Designing a minibinder against the phosphatase NudJ

The target is the phosphatase NudJ from Pseudomonadota: MERSWKPNVTVASVVERDGRFLMVEEHTADGLRFNQPAGHVEFGESLVDAAVRETLEETAHGFVPEYLVGIYQWTVPGSKLTYLRFAFGGAVGDEQPGRTLDDGIVRAVWLTPEELRACRERHRSPLVLQVVEDWIAGRRYGLELIRHHPV

The starting binder is: MSEETEALIEALRRKIRRLRKQMDGYERYLASPARQELGASPEEIARKRAEYEAVKATYEALEAILEALQ

Folding the sequences together gives this model.
Amino acid sequence: MERSWKPNVTVASVVERDGRFLMVEEHTADGLRFNQPAGHVEFGESLVDAAVRETLEETAHGFVPEYLVGIYQWTVPGSKLTYLRFAFGGAVGDEQPGRTLDDGIVRAVWLTPEELRACRERHRSPLVLQVVEDWIAGRRYGLELIRHHPV
Amino acid sequence: MSEETEALIEALRRKIRRLRKQMDGYERYLASPARQELGASPEEIARKRAEYEAVKATYEALEAILEALQ
Repeated sequence: MERSWKPNVTVASVVERDGRFLMVEEHTADGLRFNQPAGHVEFGESLVDAAVRETLEETAHGFVPEYLVGIYQWTVPGSKLTYLRFAFGGAVGDEQPGRTLDDGIVRAVWLTPEELRACRERHRSPLVLQVVEDWIAGRRYGLELIRHHPV
Repeated sequence: MSEETEALIEALRRKIRRLRKQMDGYERYLASPARQELGASPEEIARKRAEYEAVKATYEALEAILEALQ
């Protein structure tokens, strides 16, 4: 008897600076991959707070969310592994000195859209580029759309 | 709750998040039909499955510890 299916609710941060996007390069079972700073929402945590936390943990940057870029549902082909990802756009401050990044993160790096398009096989998922393209296309939704009822 | 206990709980949560991400990666690898088409040997697949099971066991153990602390 299998467990009930549930999606993985995740958040991501989309940060553009001088035409470049903040990415993380991390070890995966498939090799080194690029992704936005991203991760699971924790119990009792708002979606916005999760995005701030993940960005700090994975890049040592303080993220200031300003918009929702989109909500993306994606199922890994050949599996029931489904992601429901909330991508937030905004800005970061400087890298905080002395913070240790999460295990498996090789580096935080700033990549142009051209660099991202040239290495699609190294993306963590199709969402990596889709979210960047949606930001470039001007998709911006106000954060008041996100209503959090604390537990 | 003491500041030391809160720090321990947060460190455990951070590690558990990393293990979950690792498990997701192995599940994607093992579920992908393209791995077999790209010529991954049965030995490589078996090794990845063993790695996955080890990460999963660690994840489950840490989840149990975190639950006991709360």

Every structure and binding outcome here comes from computation, not experiment.

What happens when the starting binder, our initial reference, receives K21M and R35H? Its K21 forms salt bridges with target E54 and E58 and hydrogen-bonds to the backbone of target A38, while R35 has no steady contact. The candidate is predicted to bind worse and has no reliable pose. Losing the lysine's charge is a plausible cause, though the substitutions cannot be separated.

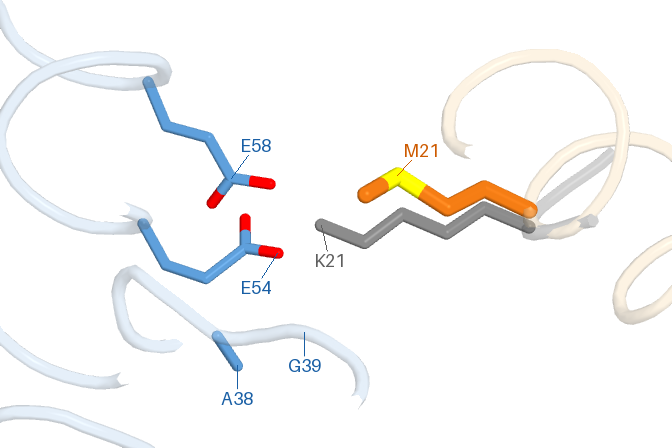
K21M is overlaid on the earlier pose near target A38, E54 and E58, with the old side chain gray, the new one orange and target residues blue. Each close-up shows one of several predicted models, with close polar atoms joined by dashes; some don't hold up in repeat predictions, and the text doesn't count them.

How do R14Q and Y26R fare? Binder R14 pairs with target D102 and hydrogen-bonds to the backbones of target E57 and T100, while binder Y26 rests against target A29. Predicted affinity decreases, and the binder's placement becomes uncertain. Glutamine cannot form a salt bridge, and arginine may suit a small nonpolar neighbor poorly, so either could contribute.

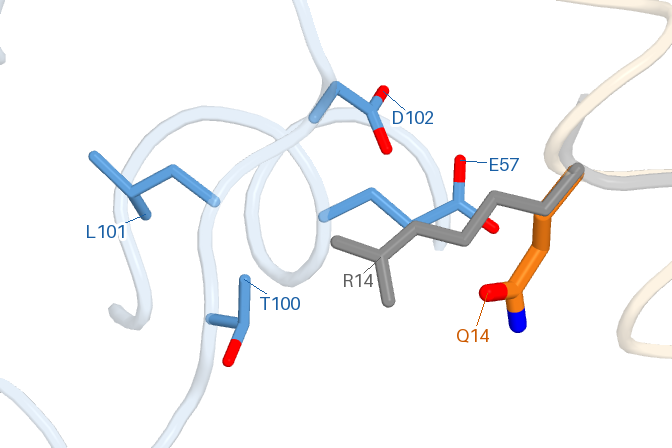
R14Q is overlaid on the earlier pose near target E57, T100 and D102.

What about R14Y with R28A? Binder R14 holds the contacts just described, and binder R28 lies against target W74, V76, L81 and R124, hydrogen-bonding to that arginine's backbone despite their shared charge. The modelled interaction gets weaker, again without a dependable pose. Tyrosine lacks the charge and alanine the reach of arginine, and either loss might matter.

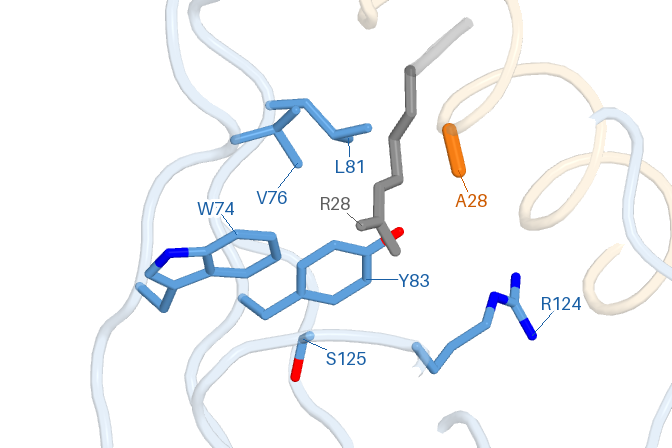
R28A is shown near target W74, V76, L81 and R124.

What does R28M do alone, at that same largely nonpolar patch beside target R124? Predicted affinity rises sharply, and this candidate becomes the reference. The methionine packs against target Y83, as binder D24 now does too. It probably helps by keeping a long, flexible side chain against a nonpolar surface while removing a positive charge from beside another.

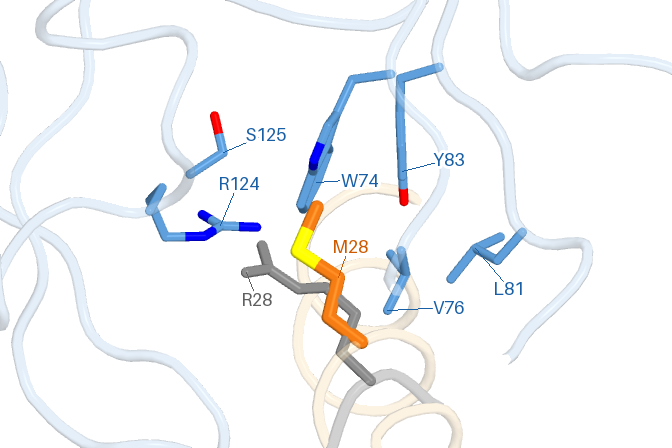
R28M is shown with target W74, V76, L81, Y83 and R124.

How does the new reference respond to R18N and P33G? Binder R18 forms a salt bridge with target E26, touches target D102 and D103, and hydrogen-bonds to the D103 backbone. Binder P33 only grazes target P77 and G78. Predicted affinity stays about level, so neither is kept. Asparagine still touches both aspartates, and binder K21 gains salt bridges to target E54 and D102 while releasing target A38. These may offset the bonds that R18 made.

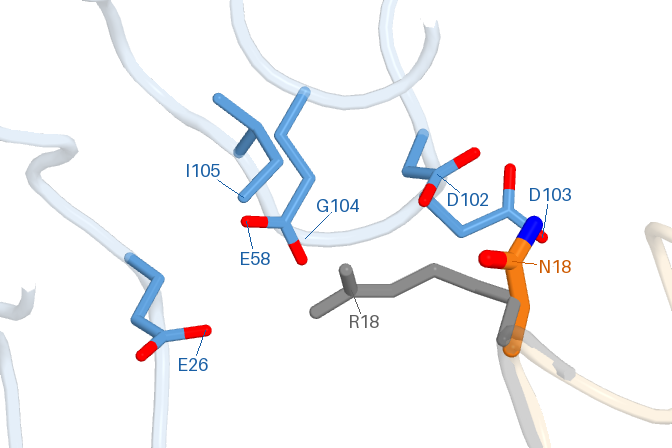
R18N is shown near target E26, D102 and D103.

What follows from R20Q, where the binder's arginine lies against target H40? The candidate is predicted to bind worse. Glutamine still touches the histidine, but binder D24 loses both its hydrogen bond and its packing there. New contacts appear elsewhere, including binder M28 with target V76. The arginine may therefore help position D24, an example of a residue acting through its neighbor.

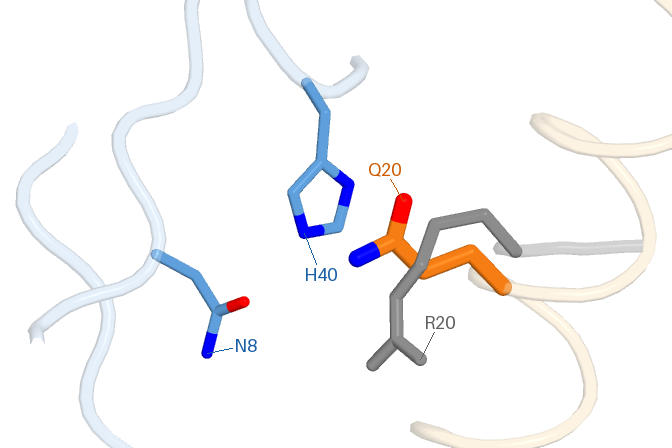
R20Q is shown beside target N8 and H40.

What is the effect of E3P, at a binder glutamate with no steady target contact? The modelled interaction is essentially unchanged, and the reference stands. Proline makes no contact either. It often disrupts helices, but is probably tolerated this close to the start of one.

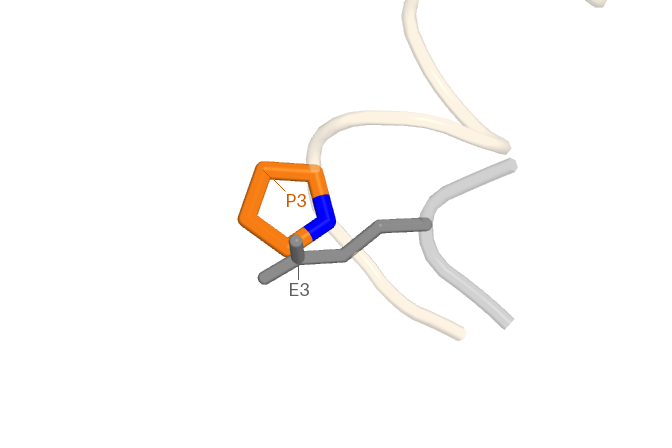
E3P is shown with no target residue close enough to draw.

How does K21A do alongside Y29R? In this reference, binder K21 pairs with target E26 and E58 and bonds to the A38 backbone, while binder Y29 covers target A29 and D30. Predicted affinity falls steeply, and no trustworthy pose emerges. Removing the lysine from its acidic surroundings is again a suspect, but the lost aromatic ring could matter too.

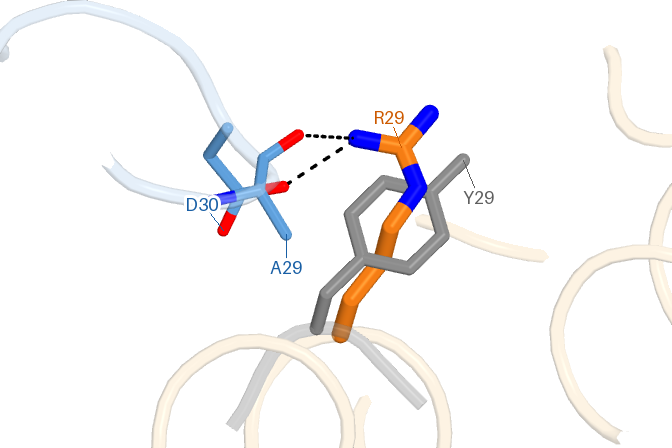
Y29R is shown near target A29 and D30.

What if R18N is combined with I16R? Binder I16 has no steady contact, and R18 engages target E26, D102 and D103. This candidate is predicted to bind better, and both substitutions enter the reference. The new R16 forms a salt bridge with target E42, while N18 and K21 rearrange as they did before. Since R18N with P33G made little difference, the added bridge is the likelier explanation, although I16R is not tested alone.

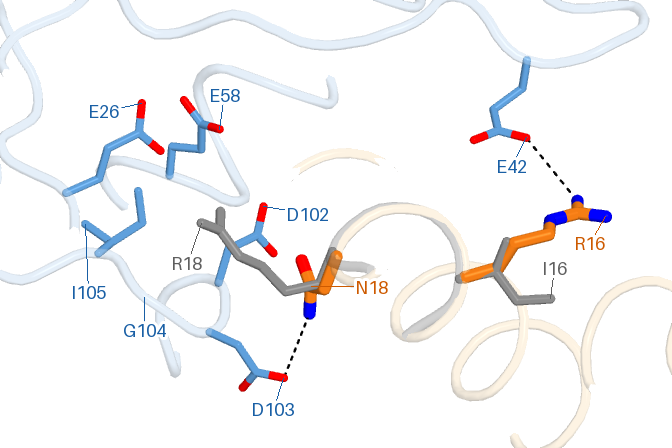
R18N and I16R are shown with target E26, E42, D102 and D103.

Where do Y26E and M28S lead? Binder Y26 packs against target A29, and binder M28 against target Y83. The modelled interaction gets much weaker, with no convincing placement. Both substitutions exchange a sizable packing side chain for a smaller, more polar one, which probably leaves those surfaces poorly covered. Their separate effects are unknown.

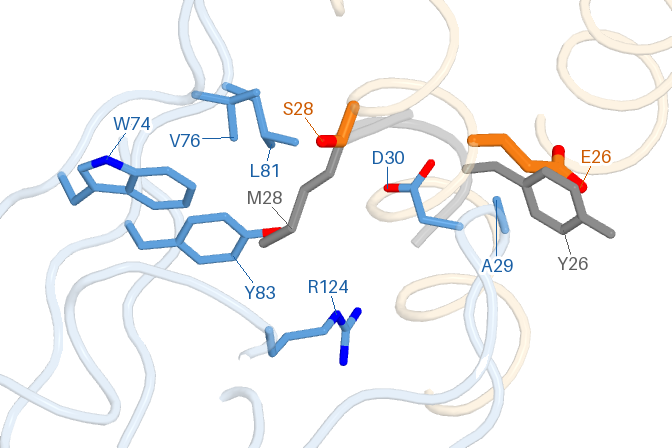
M28S and Y26E are shown near target A29, W74, Y83 and R124.

What comes of M1S and G25S? Binder M1 makes no steady contact, and G25 only brushes target A29 and R124. Predicted affinity increases, and both are carried forward. S1 remains away from the interface, whereas S25 packs against target T28 and hydrogen-bonds to the backbone of target A29. A small hydroxyl-bearing side chain seems to fill the space glycine left, though the pairing prevents firm credit.

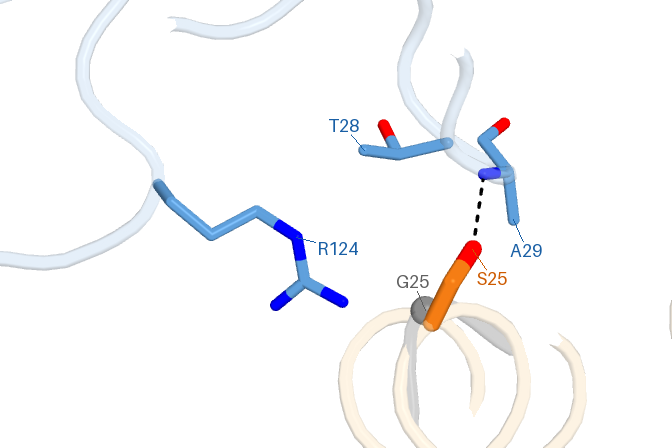
G25S is shown with target T28, A29 and R124.

What does K21E do, now that the binder's lysine bridges target E54, E58 and D102? The candidate is predicted to bind far worse. All those bridges vanish, and the glutamate faces the like charge of target E54. Binder R16 also loses target E42, and binder R14 its bond to the E57 backbone. This single substitution supports the inference that the acidic cluster needs a positive partner, consistent with the candidates carrying methionine or alanine here.

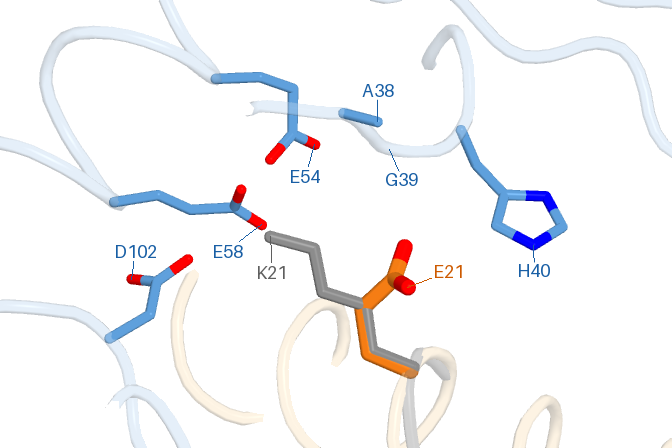
K21E is shown near target E54, E58 and D102.

How do D24W and K48Q compare with the reference? Binder D24 packs against and hydrogen-bonds to target H40 and Y83, and binder K48 bonds to the backbone of target A29. Predicted affinity decreases greatly. Tryptophan keeps only packing with H40, and glutamine scarcely reaches A29. Binder R16 and R20 also lose their partners, target E42 and H40. The bulky ring may push the helix out of place, but the lost K48 bond could contribute.

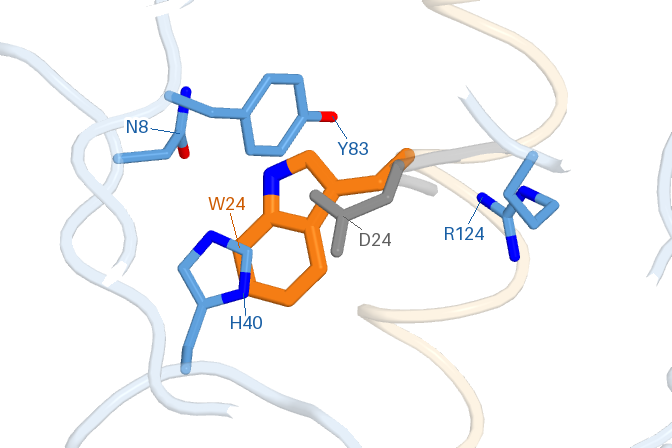
D24W is shown near target H40, Y83 and R124.

What happens with Y29W and L38K? Binder Y29 lies against target A29 and D30, while binder L38 has no steady contact. Predicted affinity holds roughly steady, and neither is adopted. Tryptophan preserves the packing and adds a hydrogen bond to D30, and K38 finds no partner. Either ring seems acceptable, and an extra hydrogen bond need not improve a prediction.

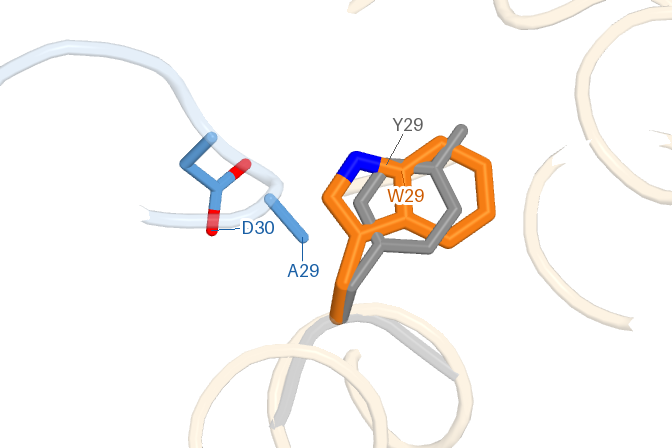
Y29W is shown beside target A29 and D30.

What about R14A together with R35Y? Binder R14 engages target E57, T100 and D102, and in this reference binder R35 forms a salt bridge with target D30. The modelled interaction gets weaker. Alanine makes no steady contact, tyrosine barely reaches D30, and binder N18 loses target D102. Giving up two charge pairs is a likely explanation. Every replacement of R14 has fared worse, though always with another substitution present.

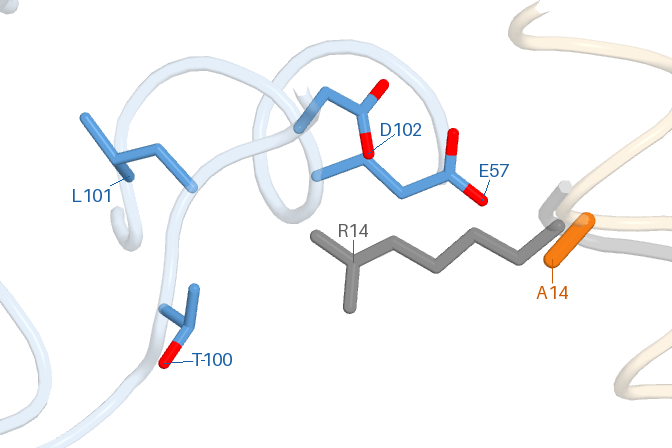
R14A is shown near target E57, T100 and D102.

How does the binder respond to R17M and Y29M? Its R17 pairs with target E57 and touches target E42 and R53, sharing the latter's charge, while its Y29 covers target A29 and D30. Predicted affinity falls a long way. M29 retains that packing, but M17 keeps only E42. Binder R14 also loses target E57, and binder D24 stops packing against target Y83, although binder M28 gains target W74. The R17 salt bridge may outweigh its repulsion from R53, though Y29M could share responsibility.

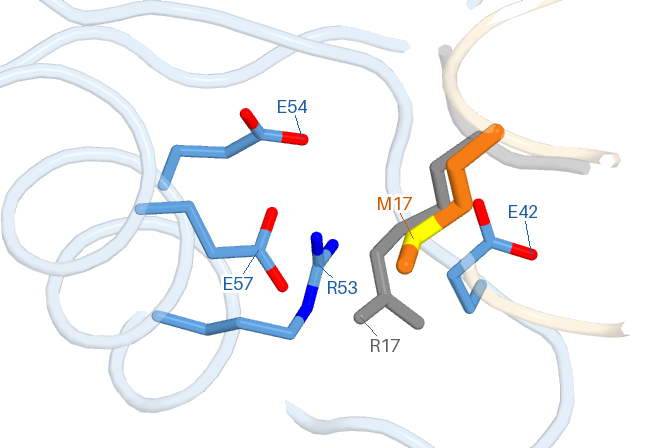
R17M is shown near target E42, R53 and E57.

The best design overall carries M1S, I16R, R18N, G25S and R28M. It has a confidently modelled interface and is predicted to bind far better than the start: SSEETEALIEALRRKRRNLRKQMDSYEMYLASPARQELGASPEEIARKRAEYEAVKATYEALEAILEALQ

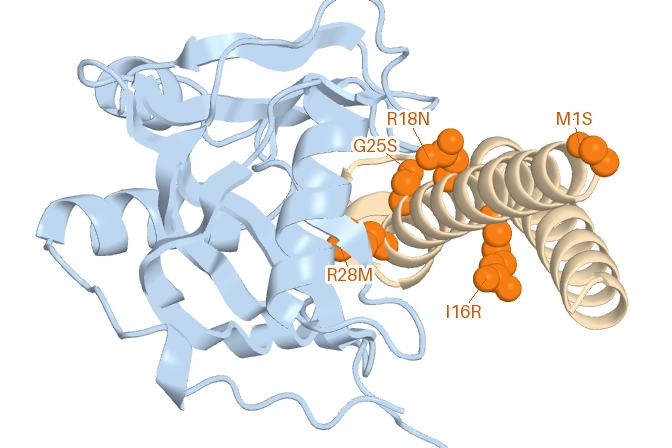
The final complex is shown with the target pale blue, the binder pale orange and side chains that differ from the start as orange spheres.

The predictions favor a binder whose first helix presents positive side chains to the target's acidic surface. The clearest case is binder K21, facing target E54, E58 and D102. Evidence from paired substitutions also favors arginines at binder position 14 for target D102, position 16 for target E42 and position 17 for target E57. Binder K15 pairs with target D103 but is untested, while position 18 accepts a neutral asparagine.

Further along, the predictions favor fit and packing: binder R20 against target H40, a compact D24 bonding to target H40 and Y83, and methionine at position 28 against target Y83. Around the target's T28, A29 and D30 loop, the favored binder has serine at 25 and aromatic rings at 26 and 29, supported by R35 and K48 from its other helices.

The predictions argue most directly against a negative charge at binder position 21, glutamine at 20 and arginine at 28, beside target R124. With less certainty, they also discourage a bulky ring at 24, very short side chains at 28, and removing the charges at 14, 17 or 21.